Engineer: The target is the protein component of ribonuclease P from Nevskia: MHARAQLQRRVRIRQPAEFKQAFAKGFRITRTPLAAVCRPNNGTDHARLGLAIARKAAPRAVDRNRIKRQIRENFRHNQQRLPAVDLVFYGTPGLHGMNNEQLRATLAEIWLKVIDRCGGYTSYSSDSSAPTSAS

The starting binder is a nanobody: QVKLEESGGGLVQAGGSLRLSCAASGSTDSIFSMGWFRQAPGKEREFVADILLFDGSTYYADSVKGRFTIYRDNYKNTVYLQMNSLKPEDTAVYYCNANDVVTGRDYWGQGTQVTVSS

Backbone model:
Amino acid sequence: MHARAQLQRRVRIRQPAEFKQAFAKGFRITRTPLAAVCRPNNGTDHARLGLAIARKAAPRAVDRNRIKRQIRENFRHNQQRLPAVDLVFYGTPGLHGMNNEQLRATLAEIWLKVIDRCGGYTSYSSDSSAPTSAS
Amino acid sequence: QVKLEESGGGLVQAGGSLRLSCAASGSTDSIFSMGWFRQAPGKEREFVADILLFDGSTYYADSVKGRFTIYRDNYKNTVYLQMNSLKPEDTAVYYCNANDVVTGRDYWGQGTQVTVSS
């Protein structure tokens, strides 16, 4: 159990300070009603994911859980091509109205924007790519 | 844990104004957003307004845009809802809500009654 939890923790933003730094140092990618902040140069060799899907975006728990699952699954499928960034997803009112196809299409646009802005050739920061310098 | 305490509700005539306050106490470091929902008799609780504590972004239900303003004080742990041009349709119990980004939990206040008379 501990080894599995550590692997999950490796790609998750979990501490309040990490969320705060992502918003303070990151840039916003908006595809209303879905939005993300992306903090480049996160000090690791991989992308990390945070989720802040509040009731204002999706009043029902079933919708929040569906949206969170879609974002996590899509992130897992794309994480190796992402640069070493912290990504925190959140939403505005109406997010619950996005179906899974719309979510996947919107996420695809967001990944491309992250790669374009942060120059991600790999998902690991062992490659000293431009995002560290750009901040 | 986080506790939310609302105040400022009451009876007001249509066209009048009220200001609601919500003070958060306890372990507030991971509170990402604070805002207001309302529930009228016989209806489901509905979103009113929200503010993201990290950058001050605000969001409003269409029914209150231009009339209500959400903002936080300089102390960061209190949010306000300024309600102007009140209508009888605004009559409801107003609940403060906070979202903890680490645990995913929602915290709710006990609610404050707002009654708008004709």
């Amino acid at each position: 159990m501990h080894a599995r939890a550590q692997l999950q923790r490796r790609v998750r933003i979990r501490q309040p300070a990490e969320f705060k730094q992502a918003f303070a140092k990151g840039f916003r990618i908006t595809r209303t009603p879905l939005a993300a902040v992306c903090r480049p140069n996160n000090g690791t060799d991989h992308a990390r994911l945070g989720l802040a899907i509040a009731r204002k975006a999706a009043p029902r728990a079933v919708d929040r859980n569906r949206i969170k699952r879609q974002i996590r699954e899509n992130f897992r499928h794309n994480q190796q091509r992402l640069p070493a960034v912290d990504l925190v997803f959140y939403g505005t009112p109406g997010l619950h109205g996005m179906n899974n196809e719309q979510l996947r299409a919107t996420l695809a646009e967001i990944w491309l924007k992250v790669i374009d802005r942060c120059g991600g050739y790999t998902s690991y920061s062992s490659d000293s790519s431009a995002p560290t310098s750009a901040s | 844990q986080v506790k939310l305490e609302e105040s400022g509700g009451g009876l007001v005539q249509a066209g009048g104004s009220l200001r609601l306050s919500c003070a958060a106490s306890g372990s507030t470091d991971s509170i990402f957003s604070m805002g207001w929902f309302r529930q009228a008799p016989g209806k489901e609780r509905e979103f009113v307004a929200d503010i993201l504590l990290f950058d001050g972004s605000t969001y409003y239900a269409d029914s209150v845009k231009g009339r209500f303003t959400i903002y936080r004080d300089n102390y960061k742990n209190t949010v306000y809802l300024q309600m102007n041009s009140l209508k009888p349709e605004d009559t409801a119990v107003y609940y403060c809500n906070a979202n903890d980004v680490v645990t995913g939990r929602d915290y709710w206040g006990q609610g404050t009654q707002v009654t708008v008379s004709s």

What does the site look like?

Analyst: The target offers Pro16, Phe19, Lys20 and Phe23 in helical structure, Arg28 and Tyr90 on strands, and loops spanning Ala52 to Lys56 and Thr92 to Pro93. Numbering is sequential along each chain, not an antibody scheme. All structures and binding effects here are computed, not measured.

Engineer: With leucine in place of Phe54 and threonine in place of Tyr59, both in CDR2, would the nanobody lose grip?

Analyst: Yes, its predicted grip loosens. In the parent sequence, Phe54 rests against target Phe23, and Tyr59 covers target Thr92 and Pro93. This design has no reliable pose. Losing aromatic surface may matter, but the mutations can't be judged separately.

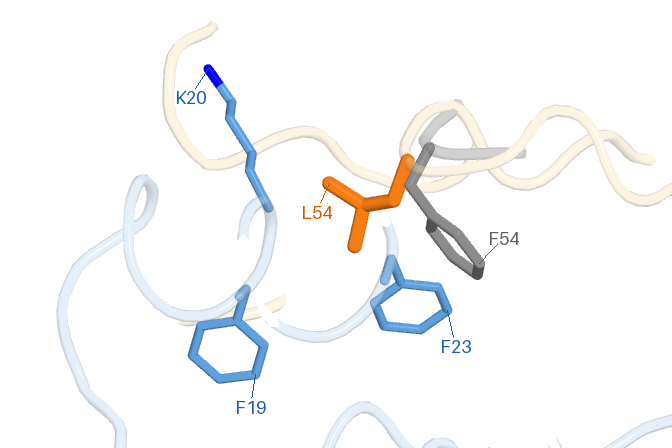
Leucine replacing Phe54 near target Phe19, Lys20 and Phe23, with the old side chain gray, the new orange and target residues blue. Each close-up shows one of several predicted models, with close polar atoms joined by dashes; the text follows the consensus of the predictions, so the two can differ.

Engineer: Would tyrosine in place of Ser30 in CDR1, with isoleucine in place of Asn99 in CDR3, disrupt binding?

Analyst: Yes, predicted binding is badly disrupted. Ser30 lies against target Pro16 and Asn99 against target Ala54. The design's placement is uncertain, so crowding by either new side chain is only a guess.

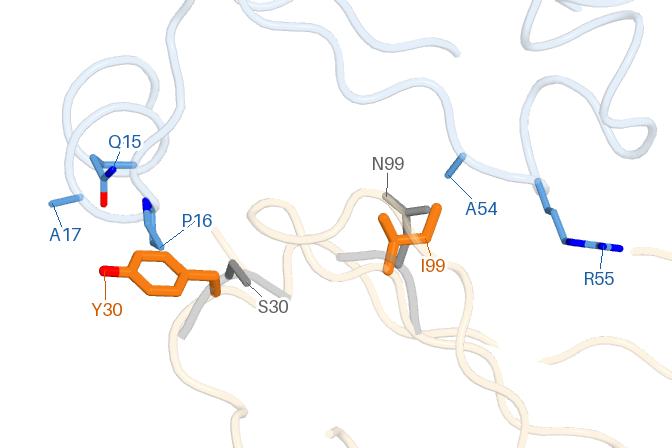
Tyrosine at 30 and isoleucine at 99, overlaid on the parent pose near target Pro16, Ala54 and Arg55.

Engineer: Does aspartate in place of Ser30 improve recognition?

Analyst: No, predicted recognition worsens, and no dependable pose emerges. Target Pro16 offers a charge nothing to pair with, so small, neutral serine may suit it better.

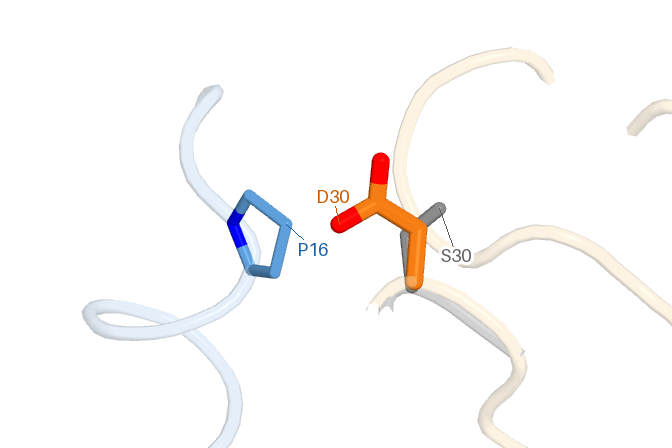
Aspartate replacing Ser30, overlaid on the parent pose beside target Pro16.

Engineer: How do asparagine in place of Asp50 and tyrosine in place of Leu52, both in CDR2, alter the interaction?

Analyst: The computed interaction is diminished. Asp50 forms a salt bridge with target Lys56, and Leu52 touches target Tyr90. The new contacts are unclear. Asparagine lacks the charge for that bridge, though tyrosine's bulk could also contribute.

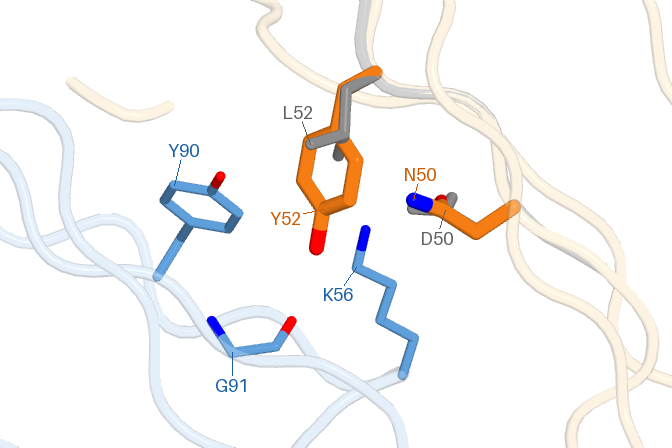
Asparagine at 50 and tyrosine at 52, overlaid on the parent pose near target Lys56 and Tyr90.

Engineer: Would isoleucine in place of Phe32 in CDR1, with glutamate in place of Asp106 in CDR3, loosen the grip?

Analyst: Yes, the modelled grip loosens sharply. Phe32 nestles among target Phe23, Ala52 and Tyr90, while Asp106 forms salt bridges with target Arg55 and Arg64. With no trustworthy pose, either the lost ring or the longer acid could be responsible.

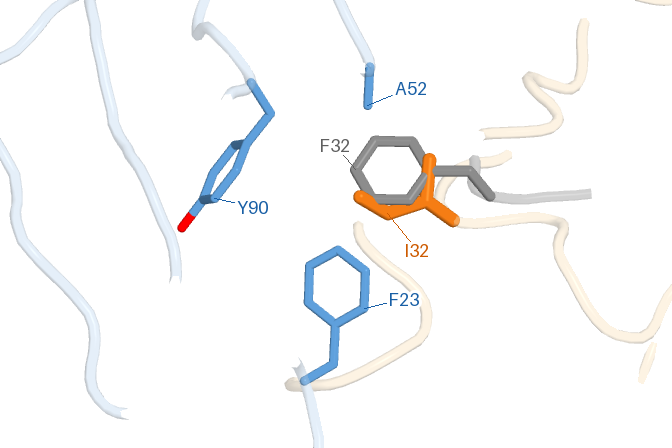
Isoleucine replacing Phe32 near target Phe23, Ala52 and Tyr90.

Engineer: Would glutamine in place of Phe32 disrupt binding?

Analyst: Yes, binding is predicted to suffer, and the pose is unresolved. A polar amide probably substitutes poorly for a ring in that largely hydrophobic patch.

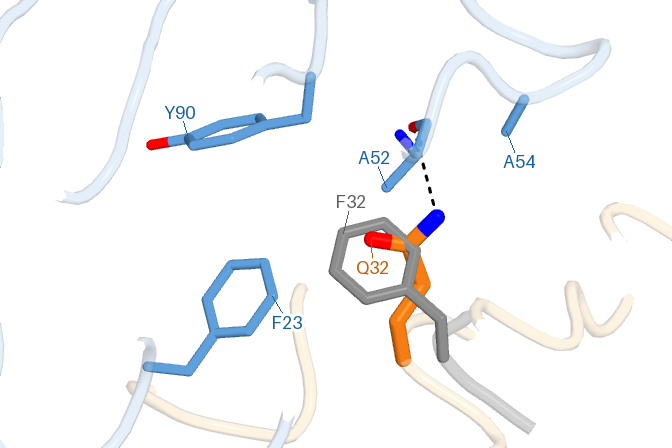
Glutamine replacing Phe32 near target Phe23, Ala52, Ala54 and Tyr90.

Engineer: Does serine in place of Tyr59 improve recognition?

Analyst: No, predicted recognition is about the same, so the parent sequence stays. Contact with target Thr92 and Pro93 gives way to a hydrogen bond with target Lys56, which may compensate. This hints that position 54 caused the earlier loss with leucine and threonine.

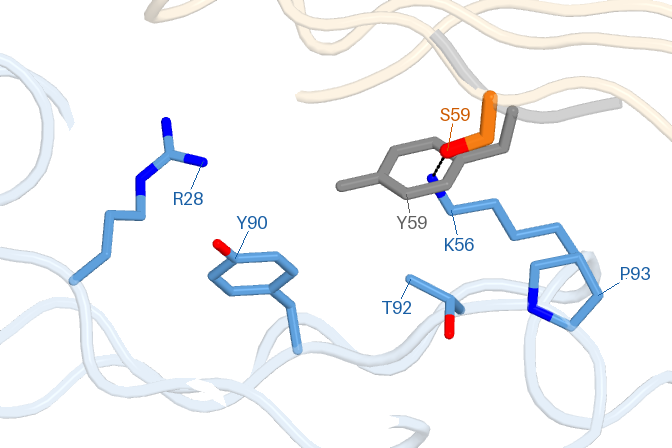
Serine replacing Tyr59 near target Lys56, Thr92 and Pro93.

Engineer: How does glutamine in place of Asp55 in CDR2 alter the interaction?

Analyst: The predicted interaction weakens. Asp55 pairs with target Arg28, and a neutral amide can't keep that salt bridge. This is the likely cost, although the design's pose is uncertain.

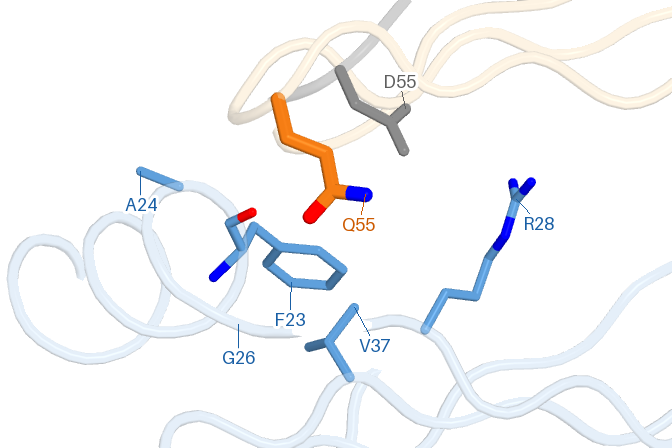
Glutamine replacing Asp55 near target Phe23 and Arg28.

Engineer: With serine in place of Leu52 and alanine in place of Gly104 in CDR3, would it lose grip?

Analyst: No, its predicted grip tightens, and this design becomes the parent sequence. Ser52 gives up leucine's contact with target Tyr90, while Ala104 grazes target Lys68, where glycine had no stable contact. Binder Phe32 trades target Phe23 for Ala54, and binder Asn99 gains a hydrogen bond to the backbone of target Arg55. The loops may settle better, but neither mutation can be credited alone.

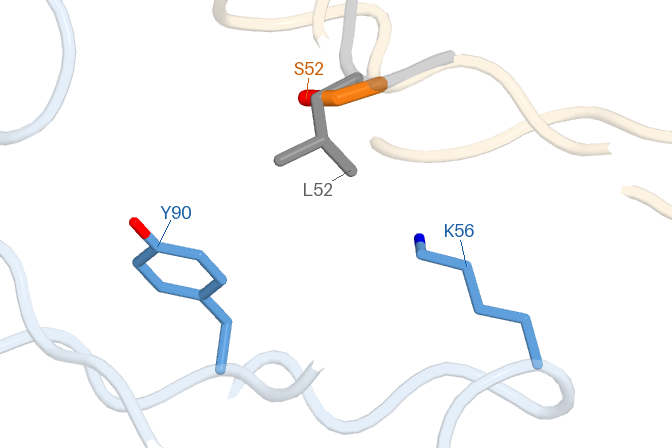
Serine replacing Leu52 near target Lys56 and Tyr90.

Engineer: Would phenylalanine in place of Asp29 in CDR1 disrupt binding?

Analyst: Yes, severely, in the prediction. Asp29 touches target Pro16 and has a backbone hydrogen bond with target Lys20. The design has no convincing pose. A bulky ring probably suits the lysine's surroundings less than a small acid does.

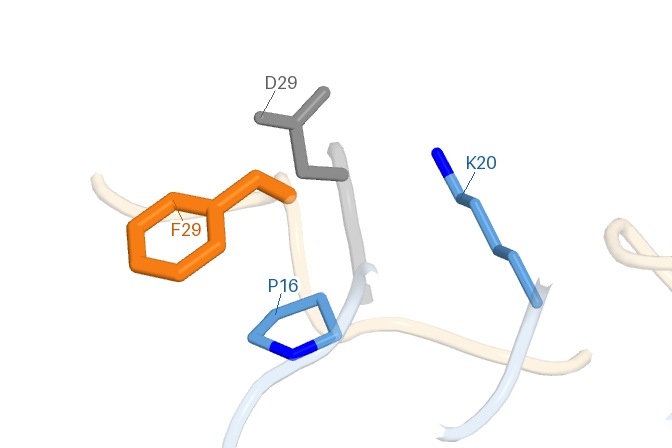
Phenylalanine replacing Asp29 near target Pro16 and Lys20.

Engineer: Does isoleucine in place of Val102 in CDR3 improve recognition?

Analyst: Yes, predicted recognition improves, and the mutation is kept. Valine touches target Pro16, while isoleucine also reaches Gln15 and Phe19. Its extra carbon seems to fill out a mostly nonpolar contact.

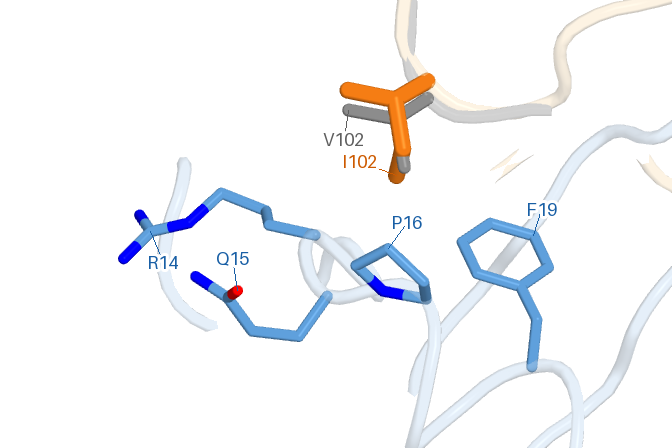
Isoleucine replacing Val102 near target Gln15, Pro16 and Phe19.

Engineer: How does tyrosine in place of Ser33 in CDR1 alter the interaction?

Analyst: The modelled interaction is diminished. Serine's hydrogen bond to target Lys56 gives way to ring contact with target Ala54 and Lys56, and binder Asn99 loses its bond to the target Arg55 backbone. In this parent sequence, the added surface apparently doesn't repay those losses.

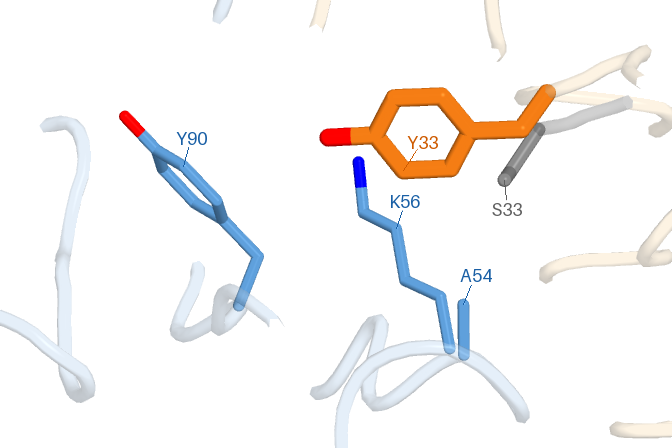
Tyrosine replacing Ser33 near target Ala54, Lys56 and Tyr90.

Engineer: Would asparagine in place of Asp55, with glutamate in place of Asn99, loosen the grip?

Analyst: Yes, the predicted grip is far looser. Asn55 still touches target Phe23 but loses the Arg28 salt bridge. Glu99 keeps the Ala54 contact and Arg55 backbone bond and adds packing with Arg55, while binder Ser33 loses its bond to target Lys56. The lost charge at 55 fits the glutamine result, but glutamate may contribute.

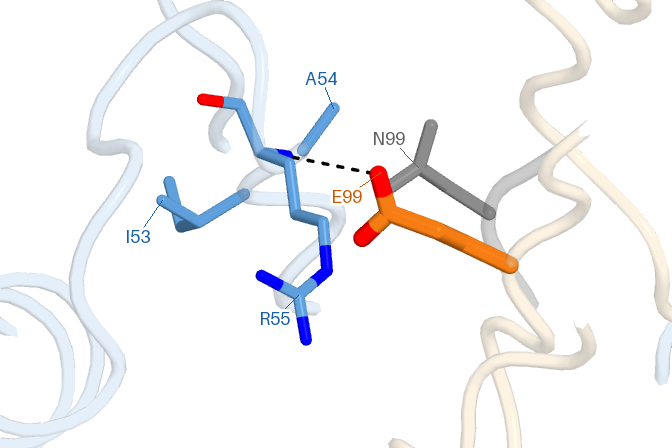
Glutamate replacing Asn99 near target Ile53, Ala54 and Arg55.

Engineer: Would tyrosine in place of Asn99 disrupt binding?

Analyst: No, predicted binding looks about the same, and the mutation isn't kept. The ring lies along target Ala52, Ile53 and Ala54, giving up the Arg55 backbone bond. Binder Phe32 moves from target Ala54 to Phe23 and Tyr90, and binder Phe37 gains target Lys56. Gains and losses seem to cancel.

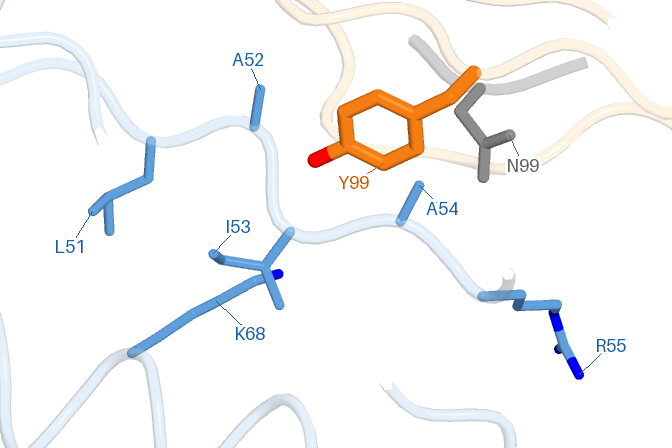
Tyrosine replacing Asn99 near target Ala52, Ile53, Ala54 and Arg55.

Engineer: Does tyrosine in place of both Ser33 and Asn99 improve recognition?

Analyst: Yes, computed recognition improves, and both join the parent sequence. Tyr33 contacts target Ala54 and Lys56 while preserving the hydrogen bond to Lys56, and Tyr99 covers target Ala52 and Ala54. Binder Phe32 trades target Ala54 for Phe23, and binder Tyr59 leaves target Lys56. Neither mutation helps alone, so the rings appear to cooperate, perhaps because Tyr99 doesn't depend on the bond Tyr33 disturbs.

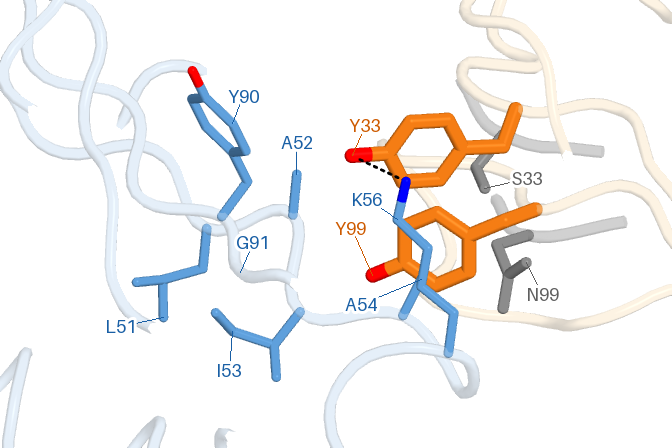
Tyrosines at 33 and 99 near target Ala52, Ala54 and Lys56.

Engineer: How does glutamate in place of Asp50 alter the interaction?

Analyst: The predicted interaction is greatly diminished. Glutamate bonds to the target Arg55 backbone instead of pairing with Lys56, and the pose shifts. Binder Phe32 leaves target Ala52 for Phe19 and Lys20, and binder Tyr33 bonds to the Ala52 backbone. Binder Asp29 loses its salt bridge and backbone bond with target Lys20. Charge alone seems insufficient without the right length.

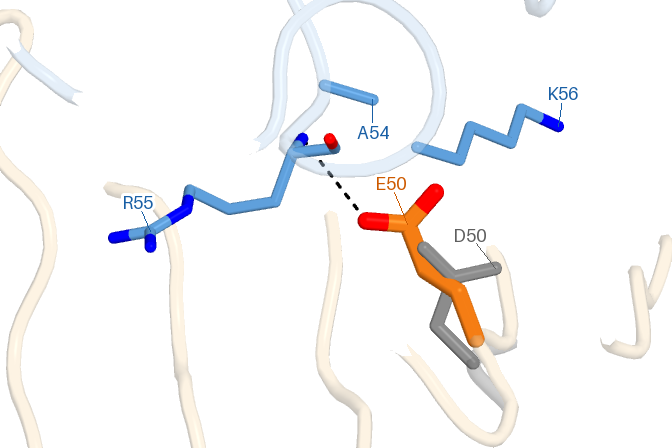
Glutamate replacing Asp50 near target Ala54, Arg55 and Lys56, with the old binder overlaid on the new pose.

Engineer: With tyrosine in place of Phe54, would it lose grip?

Analyst: No, its grip is expected to tighten, and the mutation is carried forward. Both rings lie against target Phe19, Lys20 and Phe23, and binder Asp29 loses its backbone bond with Lys20. The contacts don't explain the gain.

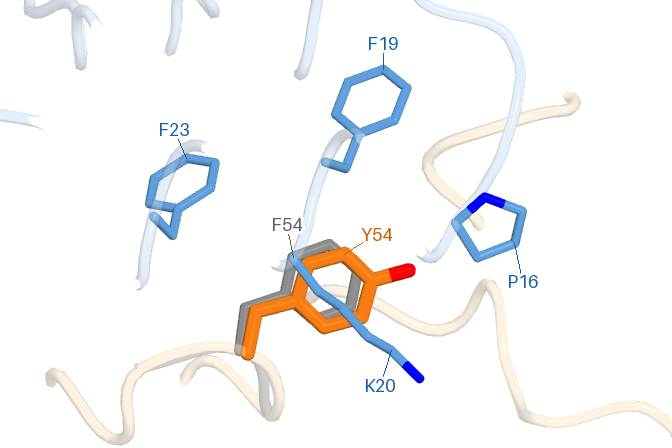
Tyrosine replacing Phe54 near target Phe19, Lys20 and Phe23.

Engineer: Would glutamine in place of Asp50 disrupt binding?

Analyst: Yes, predicted binding is heavily disrupted, with no clear pose. Glutamine is longer and uncharged, so it presumably forfeits the salt bridge with target Lys56.

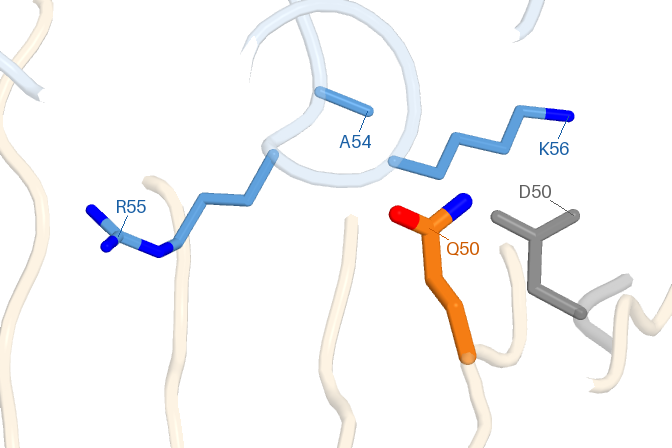
Glutamine replacing Asp50 near target Ala54, Arg55 and Lys56.

Engineer: Which design is best overall?

Analyst: The one with Tyr33, Ser52, Tyr54, Tyr99, Ile102 and Ala104. It is predicted to bind far better than the start, with a confidently modelled interface.

Its sequence is: QVKLEESGGGLVQAGGSLRLSCAASGSTDSIFYMGWFRQAPGKEREFVADISLYDGSTYYADSVKGRFTIYRDNYKNTVYLQMNSLKPEDTAVYYCNAYDVITARDYWGQGTQVTVSS

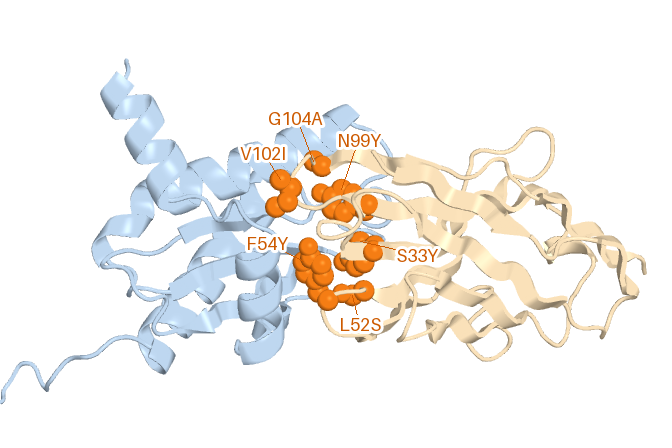
The final complex, with the target pale blue, the binder pale orange and side chains that differ from the start as orange spheres.

Engineer: What does this target want from a binder?

Analyst: The predictions favor short acids facing its basic residues: binder Asp50 at Lys56, Asp55 at Arg28 and Asp29 at Lys20. Binder Asp106 pairs with target Arg55, though it is never varied alone.

They also favor hydrophobic cover: binder Phe32 and Tyr54 around target Phe23, Ile102 against target Pro16 and Phe19, and Tyr33 with Tyr99, as a pair, over target Ala52 to Lys56. Framework Phe37, Phe47 and Trp108 contact target Arg55 and Lys56 but are untested. Binder Ser52 and Ala104 are supported only together, and position 59 tolerates serine.

The predictions argue against lengthening Asp50, neutralizing Asp50 or Asp55, removing the ring at 32, placing a ring at 29, or replacing the small, neutral Ser30 with an acid.